# Minibinder design review: a NifX family protein

The target is a predicted Fe-Mo cluster-binding protein of the NifX family, from Bacillota.

Target sequence, possibly one domain of the protein: MRVGFASTDGIVINEHFGHAKYWEIYDIGTELSLVETRMVRAGCNCHDPSLFEEMLNVLSDCKALFVSKIGKEAAQFVAQKGIRIFEAAGDIEEIGRVIIEQEILDEVT

Starting binder sequence: SSLAEVRALKRELRELLERFKAAESQEEAERIYLERAAVAREMFEVLHRMIEEAKTPEEREKAKRLFQIEMQRVPDTVERMEEADELRRRLQ

The predicted pose of the binder on its target:
């Protein structure tokens, strides 16, 4: 299963969805595997729905996204695309371990 | 692996950013800034090696993209360090 973590440095989840410029892409199975870092054209102050569409096109292979914060409108937009959205903050690898141990994403395959 | 080495160096860069924000003197902040520059240089040497050692064109292109992303991301981090240093100066 492929997931994205919003991160400024690739180590922690620390970005609001609307400002998330860098995304760490992982494959989650029995282990957590880093695939790549992706950059999106986000981080402007505009509240533009077409920007959300562009960001999600870059992340279209992800089944779940993890951000430190997301507004209600953006969360509804992401959910309408069939992507699960989670608010979390902290170390990506620690959170990834919890996702696996507690089977948080098993139902989306 | 080289990705594991890059992640370890990125963890050091993050720790140094937190120490920079907590620095109590300009001398301490300048030392941390220089230390961070050395760690960043080491990380880019690892990234460059990943490009050189890539075994397929696909691997090479992925390594080049990562190098480019980190070149943009590392300056963003330095910019935040400079912002923290400026704020410290205004509060003194």
């Amino acid at each position: 299963m492929r997931v994205g973590f919003a991160s400024t440095d690739g180590i922690v989840i620390n970005e609001h969805f609307g400002h998330a410029k860098y995304w760490e892409i992982y494959d989650i199975g029995t282990e957590l595997s880093l695939v790549e870092t992706r950059m999106v054209r986000a981080g402007c102050n505009c509240h533009d729905p077409s920007l959300f569409e562009e960001m999600l096109n870059v992340l279209s292979d992800c089944k779940a996204l993890f951000v430190s914060k997301i507004g209600k409108e953006a969360a509804q937009f992401v959910a309408q695309k069939g992507i699960r959205i989670f608010e979390a903050a902290g170390d990506i690898e620690e959170i990834g371990r919890v996702i696996i141990e507690q089977e948080i994403l098993d139902e989306v395959t | 692996s080289s990705l594991a080495e890059v992640r370890a160096l990125k963890r050091e860069l993050r720790e140094l950013l937190e120490r920079f924000k907590a620095a109590e003197s300009q001398e301490e902040a300048e030392r941390i800034y220089l230390e961070r520059a050395a760690v960043a240089r080491e990380m880019f040497e690892v990234l460059h090696r990943m490009i050189e050692e890539a075994k397929t064109p696909e691997e090479r292109e992925k390594a080049k993209r990562l190098f480019q992303i980190e070149m943009q991301r590392v300056p963003d981090t330095v910019e935040r360090m400079e912002e923290a240093d400026e704020l410290r100066r205004r509060l003194q």

All structures and outcomes here were computed, with each design judged at its modelled interface, and none was measured.

## Helix 2 and the rim of the interface

Predicted binding of the target improved after Y33K. Position 33 lay on the binder's helix 2, where neither tyrosine nor lysine made a lasting contact with the target, so the contacts did not explain the gain. This variant became the parent.

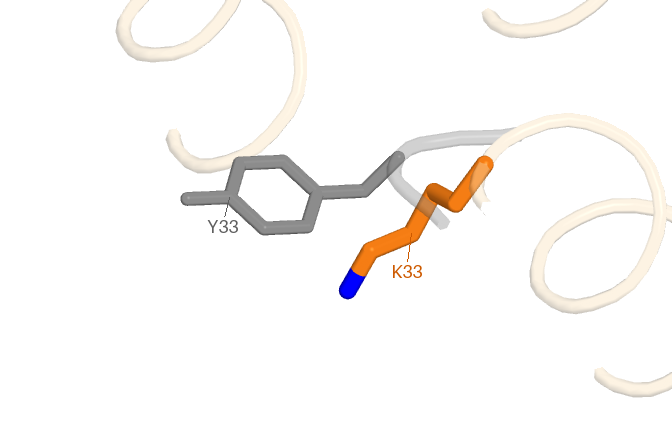
Y33K, with no target residue near enough to draw; close-ups show the old side chain in gray, the new one in orange and target residues in blue. Only one of the repeated predictions is pictured each time, with dashes for its possible hydrogen bonds; the discussion ignores those that don't recur across predictions.

For modelled binding, E12R+K62H was inconsequential, and the parent was kept. Position 12 on helix 1 stayed clear of the target. On helix 3, Lys62 had grazed the target's Val35 and Glu36, and histidine settled against Glu36. The binder's Asp76 also gained a salt bridge to target Lys21 and a hydrogen bond to target Tyr22, with no net benefit.

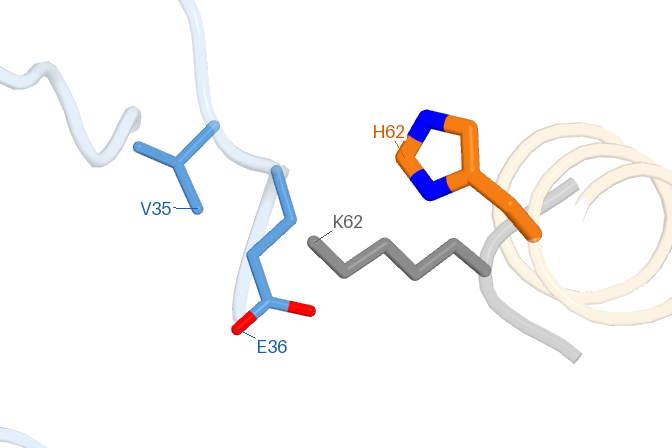
K62H beside target Val35 and Glu36.

## The arginines of helices 1 and 3

By the model's reckoning, R7L+R73H was a far weaker binder than the parent, and it could not be placed reliably on the target. Arg7 on helix 1 had hydrogen-bonded to the target's Gly10 backbone and Tyr26, and formed a salt bridge with its Glu93. Arg73 on helix 3 had lain against the target's Thr8, Asp9 and Tyr22 while pairing with its Glu24. Removing both positive charges from this acidic surface may have been too much, though the blame could not be divided.

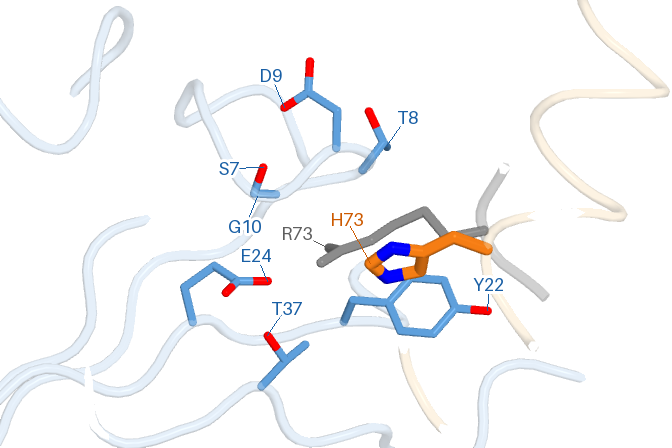
R73H among target Thr8, Asp9, Tyr22 and Glu24.

There was reason to expect weaker binding from L3F+R73A. Leu3, near the start of helix 1, had only brushed target Leu34, and phenylalanine made no persistent contact. Ala73 still touched target Tyr22 and hydrogen-bonded to it through the backbone, but no longer reached the target's Thr8, Asp9 or Glu24. That lost reach was the likelier cause, and new contacts from the binder's Arg14 and Asp76 did not compensate.

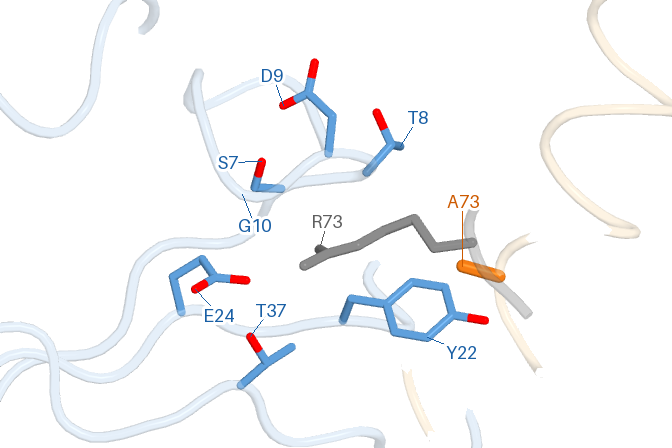
R73A with target Thr8, Asp9, Tyr22 and Glu24.

The L34H variant left predicted affinity level with the parent, which stayed in place. This helix 2 position of the binder engaged the target with neither side chain.

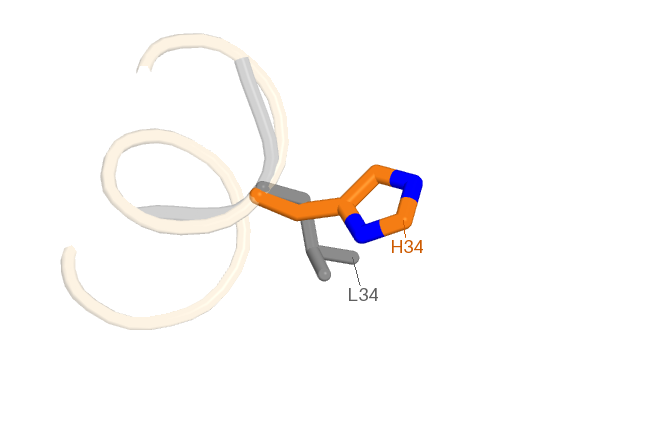
L34H, with the old binder overlaid on the new pose and no target residue close enough to show.

Computed binding deteriorated sharply after R7A+R11L, and no dependable binding mode emerged. Arg11, a turn along helix 1 from Arg7, had rested on target Ile11 and formed salt bridges with target Asp91 and Glu93. Alanine and leucine left that acidic pair without either arginine, a plausible reason for the loss.

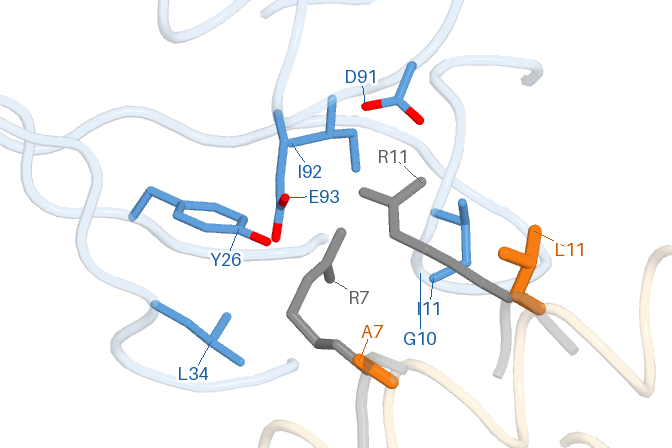
R7A+R11L near target Gly10, Ile11, Tyr26, Asp91 and Glu93.

For predicted binding, L3F+R11E was very harmful, and the complex became uncertain. Glutamate put a negative charge where Arg11 had paired with the target's Asp91 and Glu93. Repulsion seemed a likelier cause than the change at the peripheral Leu3, although the two were not separated.

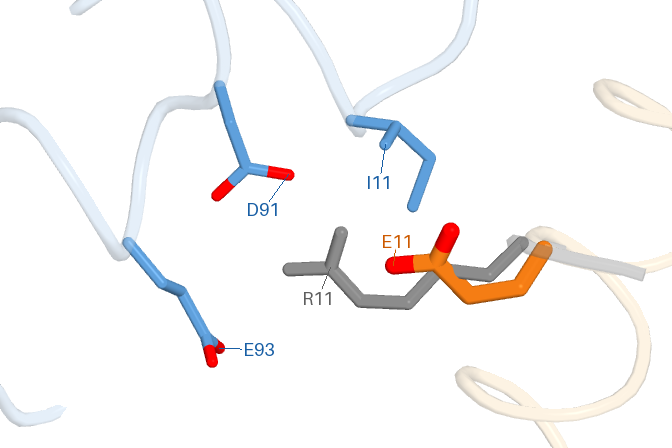
R11E facing target Ile11, Asp91 and Glu93.

The model rated R7E a weaker binder than the parent. Glu7 lost the arginine's hydrogen bonds and placed a like charge near target Glu93. The complex still formed, with the binder's Arg73 and Asp76 adding polar contacts around target Tyr22. Since this mutation stood alone, it showed that an acid suited position 7 poorly.

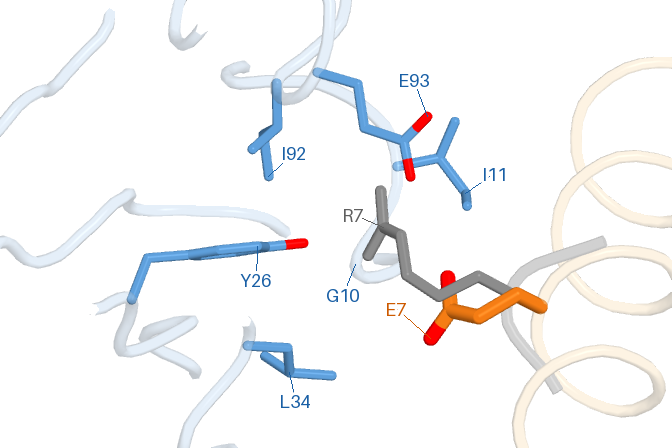
R7E near target Gly10, Tyr26 and Glu93.

R7M+R73M was expected to make binding neither stronger nor weaker, and the parent was retained. Met7 leaned on target Leu34. Met73 gave up the salt bridge to target Glu24, but still lay against the target's Asp9 and Tyr22, with a backbone hydrogen bond to the latter. The binder's Lys10 took over the pairing with Glu24, its Gln72 made a backbone hydrogen bond to Tyr22, and its Asp76 paired with target Lys21. Long, flexible side chains could apparently stand in for these two arginines when neighbours supplied polar contacts.

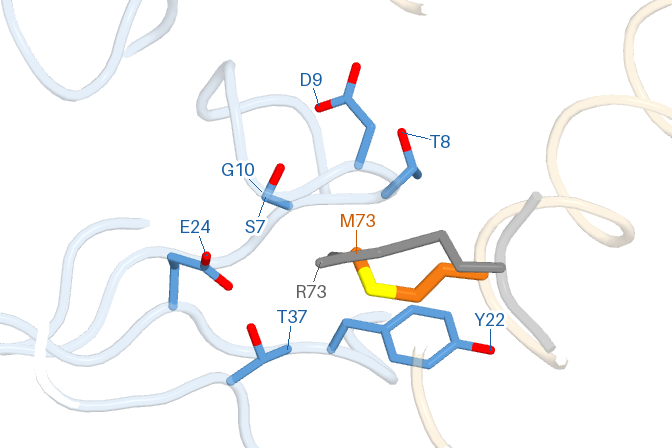
R73M among target Thr8, Asp9, Tyr22 and Glu24.

The R7M+R14H variant brought a predicted affinity gain and became the parent. Met7 made only glancing contact with the target's Gly10, Ile11, Tyr26 and Leu34. Further along helix 1, His14 replaced the arginine's salt bridge to target Asp9 with a hydrogen bond and kept the packing on target Ile11 and Val12. The binder's Asp76 gained a hydrogen bond to target Tyr22. A compact polar ring may have fitted this partly hydrophobic spot well, but neither mutation could be credited alone.

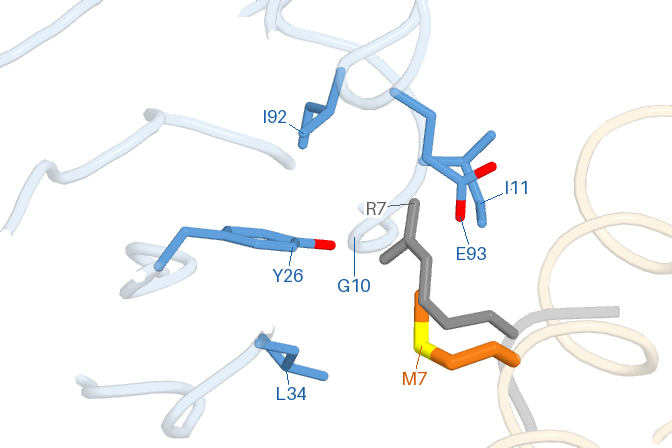
R7M beside target Gly10, Ile11, Tyr26 and Leu34.

## The central contacts and the outlying positions

Modelled binding deteriorated greatly after Q72V+R73N, leaving no trustworthy placement. In the parent, Gln72 had only skimmed the target's Lys21, Tyr22 and Met39, whereas Arg73 had kept its packing and salt bridge and also hydrogen-bonded to target Thr37. Asparagine was probably too short to span that site, and valine, a poor helix former, may have added to the cost.

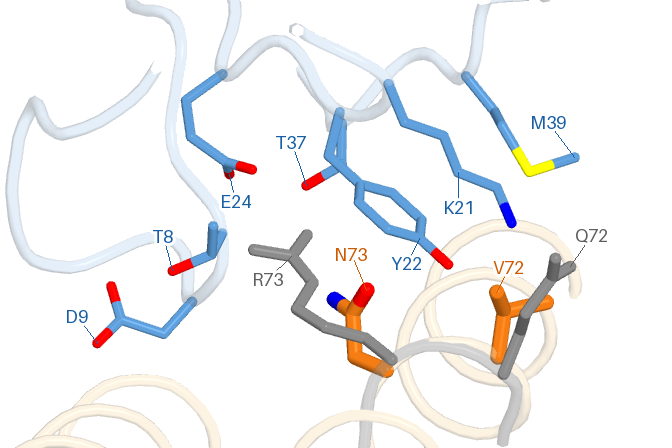
Q72V+R73N overlaid on the parent's pose, with target Asp9, Lys21, Tyr22, Glu24, Thr37 and Met39.

For computed binding, P57E made no real difference, and it was not carried forward. Neither residue at this early helix 3 position held a contact with the target.

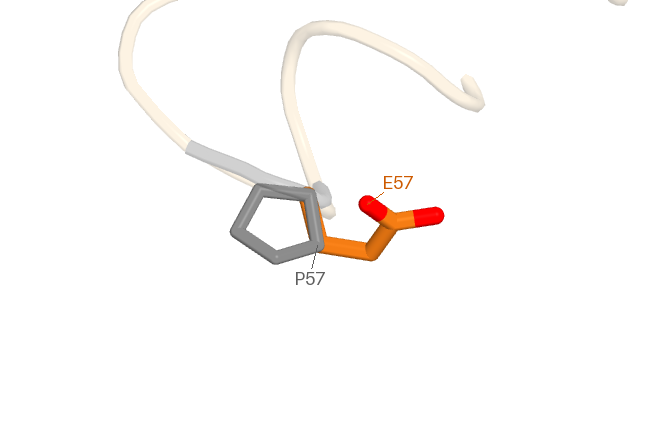
P57E, with no target residue within drawing range.

By the model's estimate, L3I+R11F bound far more weakly than the parent. Ile3 lost the faint touch on target Leu34. Phe11 still packed on target Ile11, but the salt bridges to the target's Asp91 and Glu93 were gone. New contacts from the binder's Ile69 to target Met39 and from its Arg73 to the target's Thr8 backbone did not make up for this. Together with the leucine and glutamate variants, this suggested that position 11 needed its positive charge.

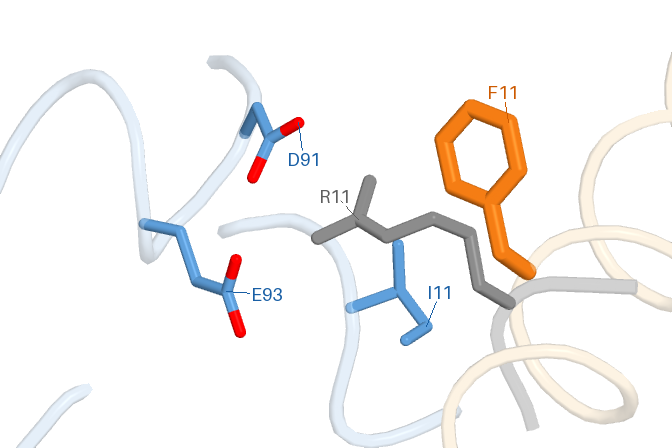
R11F with target Ile11, Asp91 and Glu93.

There was reason to expect stronger binding from F20N+P75K, which became the parent. Neither position 20 on helix 1 nor position 75 on helix 3 contacted the target steadily, before or after. However, the binder's Arg73 gained a hydrogen bond to the target's Thr8 backbone, and its Asp76 now packed on target Tyr22. Removing a proline may have let helix 3 seat better between those residues, although the contribution of F20N remained unknown.

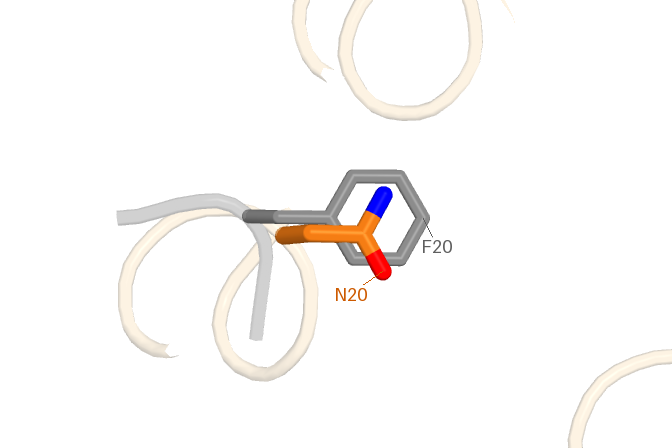
F20N, with no target residue near enough to appear.

## Helix 3 against the target's Tyr22

The E70D+D76W variant gave a large predicted affinity loss, with no convincing bound arrangement. Glu70 had made only marginal contact with target Thr37. Asp76 had formed a salt bridge with target Lys21 while hydrogen-bonding to and packing on target Tyr22. Tryptophan removed the charge and added considerable bulk, making it the more likely culprit.

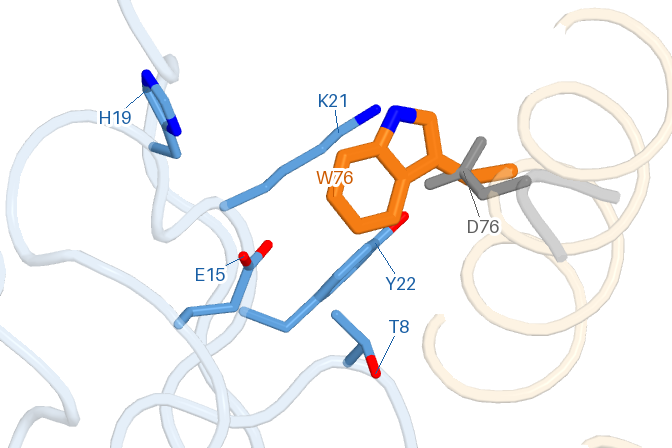
D76W near target His19, Lys21 and Tyr22.

Predicted binding fell steeply after L3P+R73D, and the binder's position became unreliable. By then Arg73 had been hydrogen-bonding to the backbone of the target's Ser7 and Thr8, alongside its contacts with target Asp9, Tyr22 and Glu24. Aspartate could not donate those side-chain bonds and would be expected to repel the nearby acids. Proline in place of Leu3 may also have disturbed the start of helix 1.

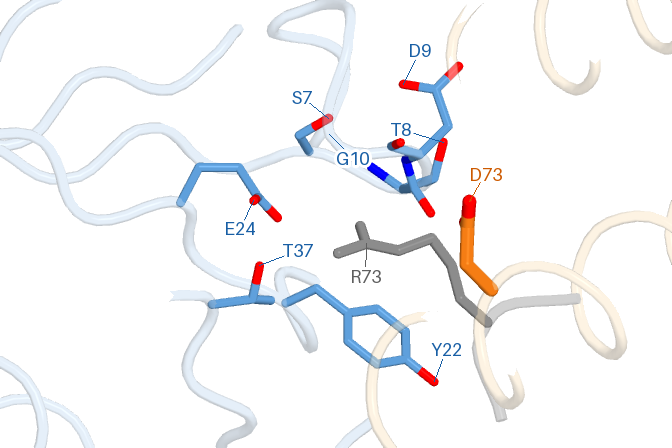
R73D overlaid on the parent's pose, among target Ser7, Thr8, Asp9, Tyr22 and Glu24.

For modelled binding, E70V+R73A was very harmful, and no credible complex was found. Alanine again removed the long side chain that reached the target's Ser7–Asp9 loop and Glu24, while valine replaced a residue that had just brushed target Thr37. The drop exceeded that of L3F+R73A, but both the parent and the accompanying mutation differed.

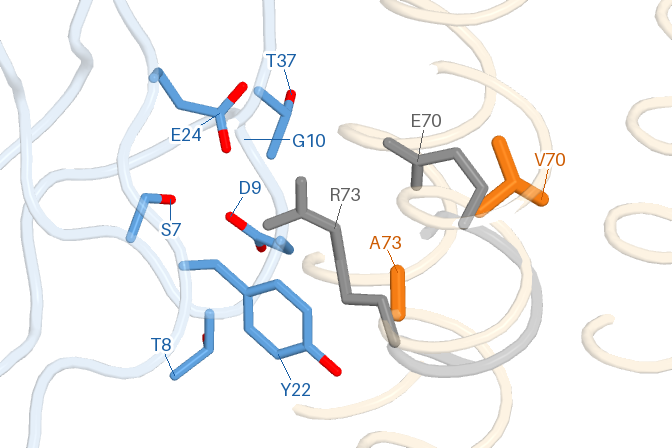
E70V+R73A overlaid on the parent's pose, with target Thr8, Asp9, Tyr22, Glu24 and Thr37.

The model judged K10M+R73E a much weaker binder than the parent and could not settle on a placement. Lys10 on helix 1 had packed on target Ile11. Glu73 would have brought an acid up to the target's Asp9 and Glu24, and Met10 could not offer the substitute salt bridge seen in R7M+R73M. Either change, or both, could have contributed.

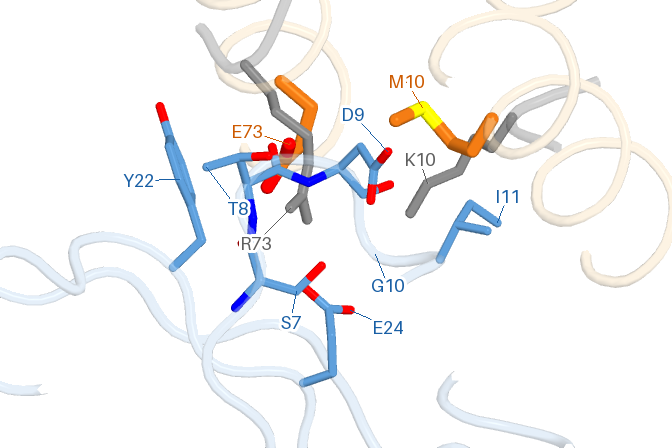
K10M+R73E overlaid on the parent's pose, with target Asp9, Ile11, Tyr22 and Glu24.

D76S was expected to make binding far weaker. Serine kept none of the aspartate's contacts with the target's Lys21 and Tyr22, and the binder's Arg73 lost its backbone hydrogen bond to Tyr22. Its Met7 gained packing on target Leu34, which did not offset this. As a lone mutation, D76S tied the loss to position 76, where the carboxylate appeared to anchor helix 3.

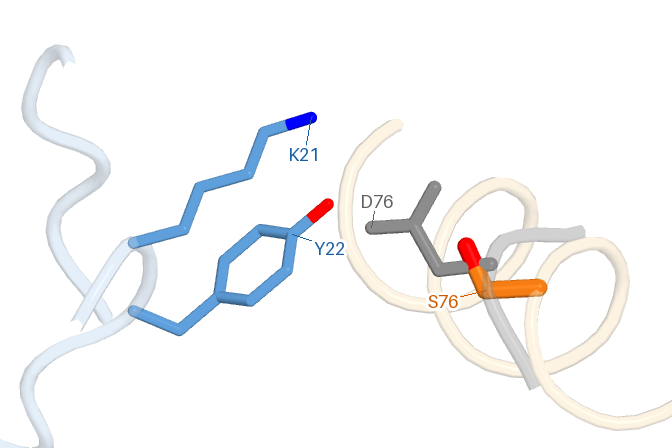
D76S beside target Lys21 and Tyr22.

## The resulting design

The best design was the F20N+P75K variant, which carried R7M+R14H+F20N+Y33K+P75K relative to the start. Its interface was modelled with confidence, and its predicted binding was far better than that of the starting binder.

Final binder sequence: SSLAEVMALKRELHELLERNKAAESQEEAERIKLERAAVAREMFEVLHRMIEEAKTPEEREKAKRLFQIEMQRVKDTVERMEEADELRRRLQ

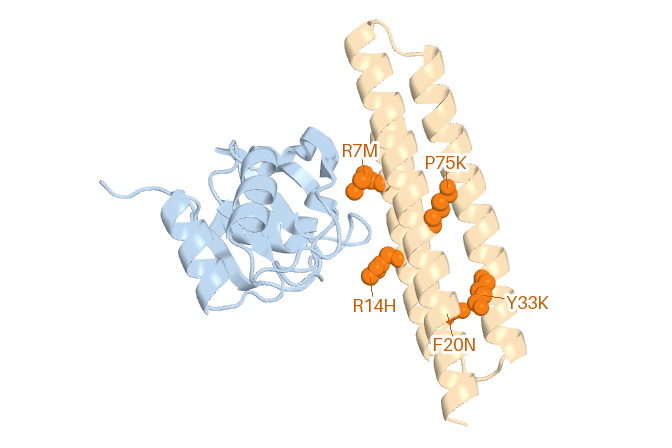
The whole final complex, with the target in pale blue, the binder in pale orange and side chains that differ from the start as orange spheres.

## What the target wants from a binder

On helix 1, the predictions favored arginine at position 11, paired with the target's Asp91 and Glu93. Every variant that replaced it fared far worse, though each carried a second mutation. The binder's Lys10, Arg11 and His14 together covered target Ile11, with the histidine also packing on target Val12 and hydrogen-bonding to target Asp9. Position 7 accepted methionine but was a poor place for an acid.

On helix 3, the predictions favored surrounding target Tyr22 with the binder's Ile69, Arg73 and Asp76. Ile69, never varied, supplied hydrophobic packing. Position 73 did best with a long side chain: arginine reached the target's Ser7–Asp9 loop and Glu24, and methionine was tolerated in a variant where the binder's Lys10 took over the salt bridge. Position 76 called for aspartate facing target Lys21.

The predictions argued against neutral or acidic residues at binder position 11, short or acidic ones at 73, and loss of the carboxylate at 76. Changes away from the contact surface, at position 33 and at 20 and 75 together, also improved modelled binding, so such positions deserved attention even where direct contacts offered no explanation.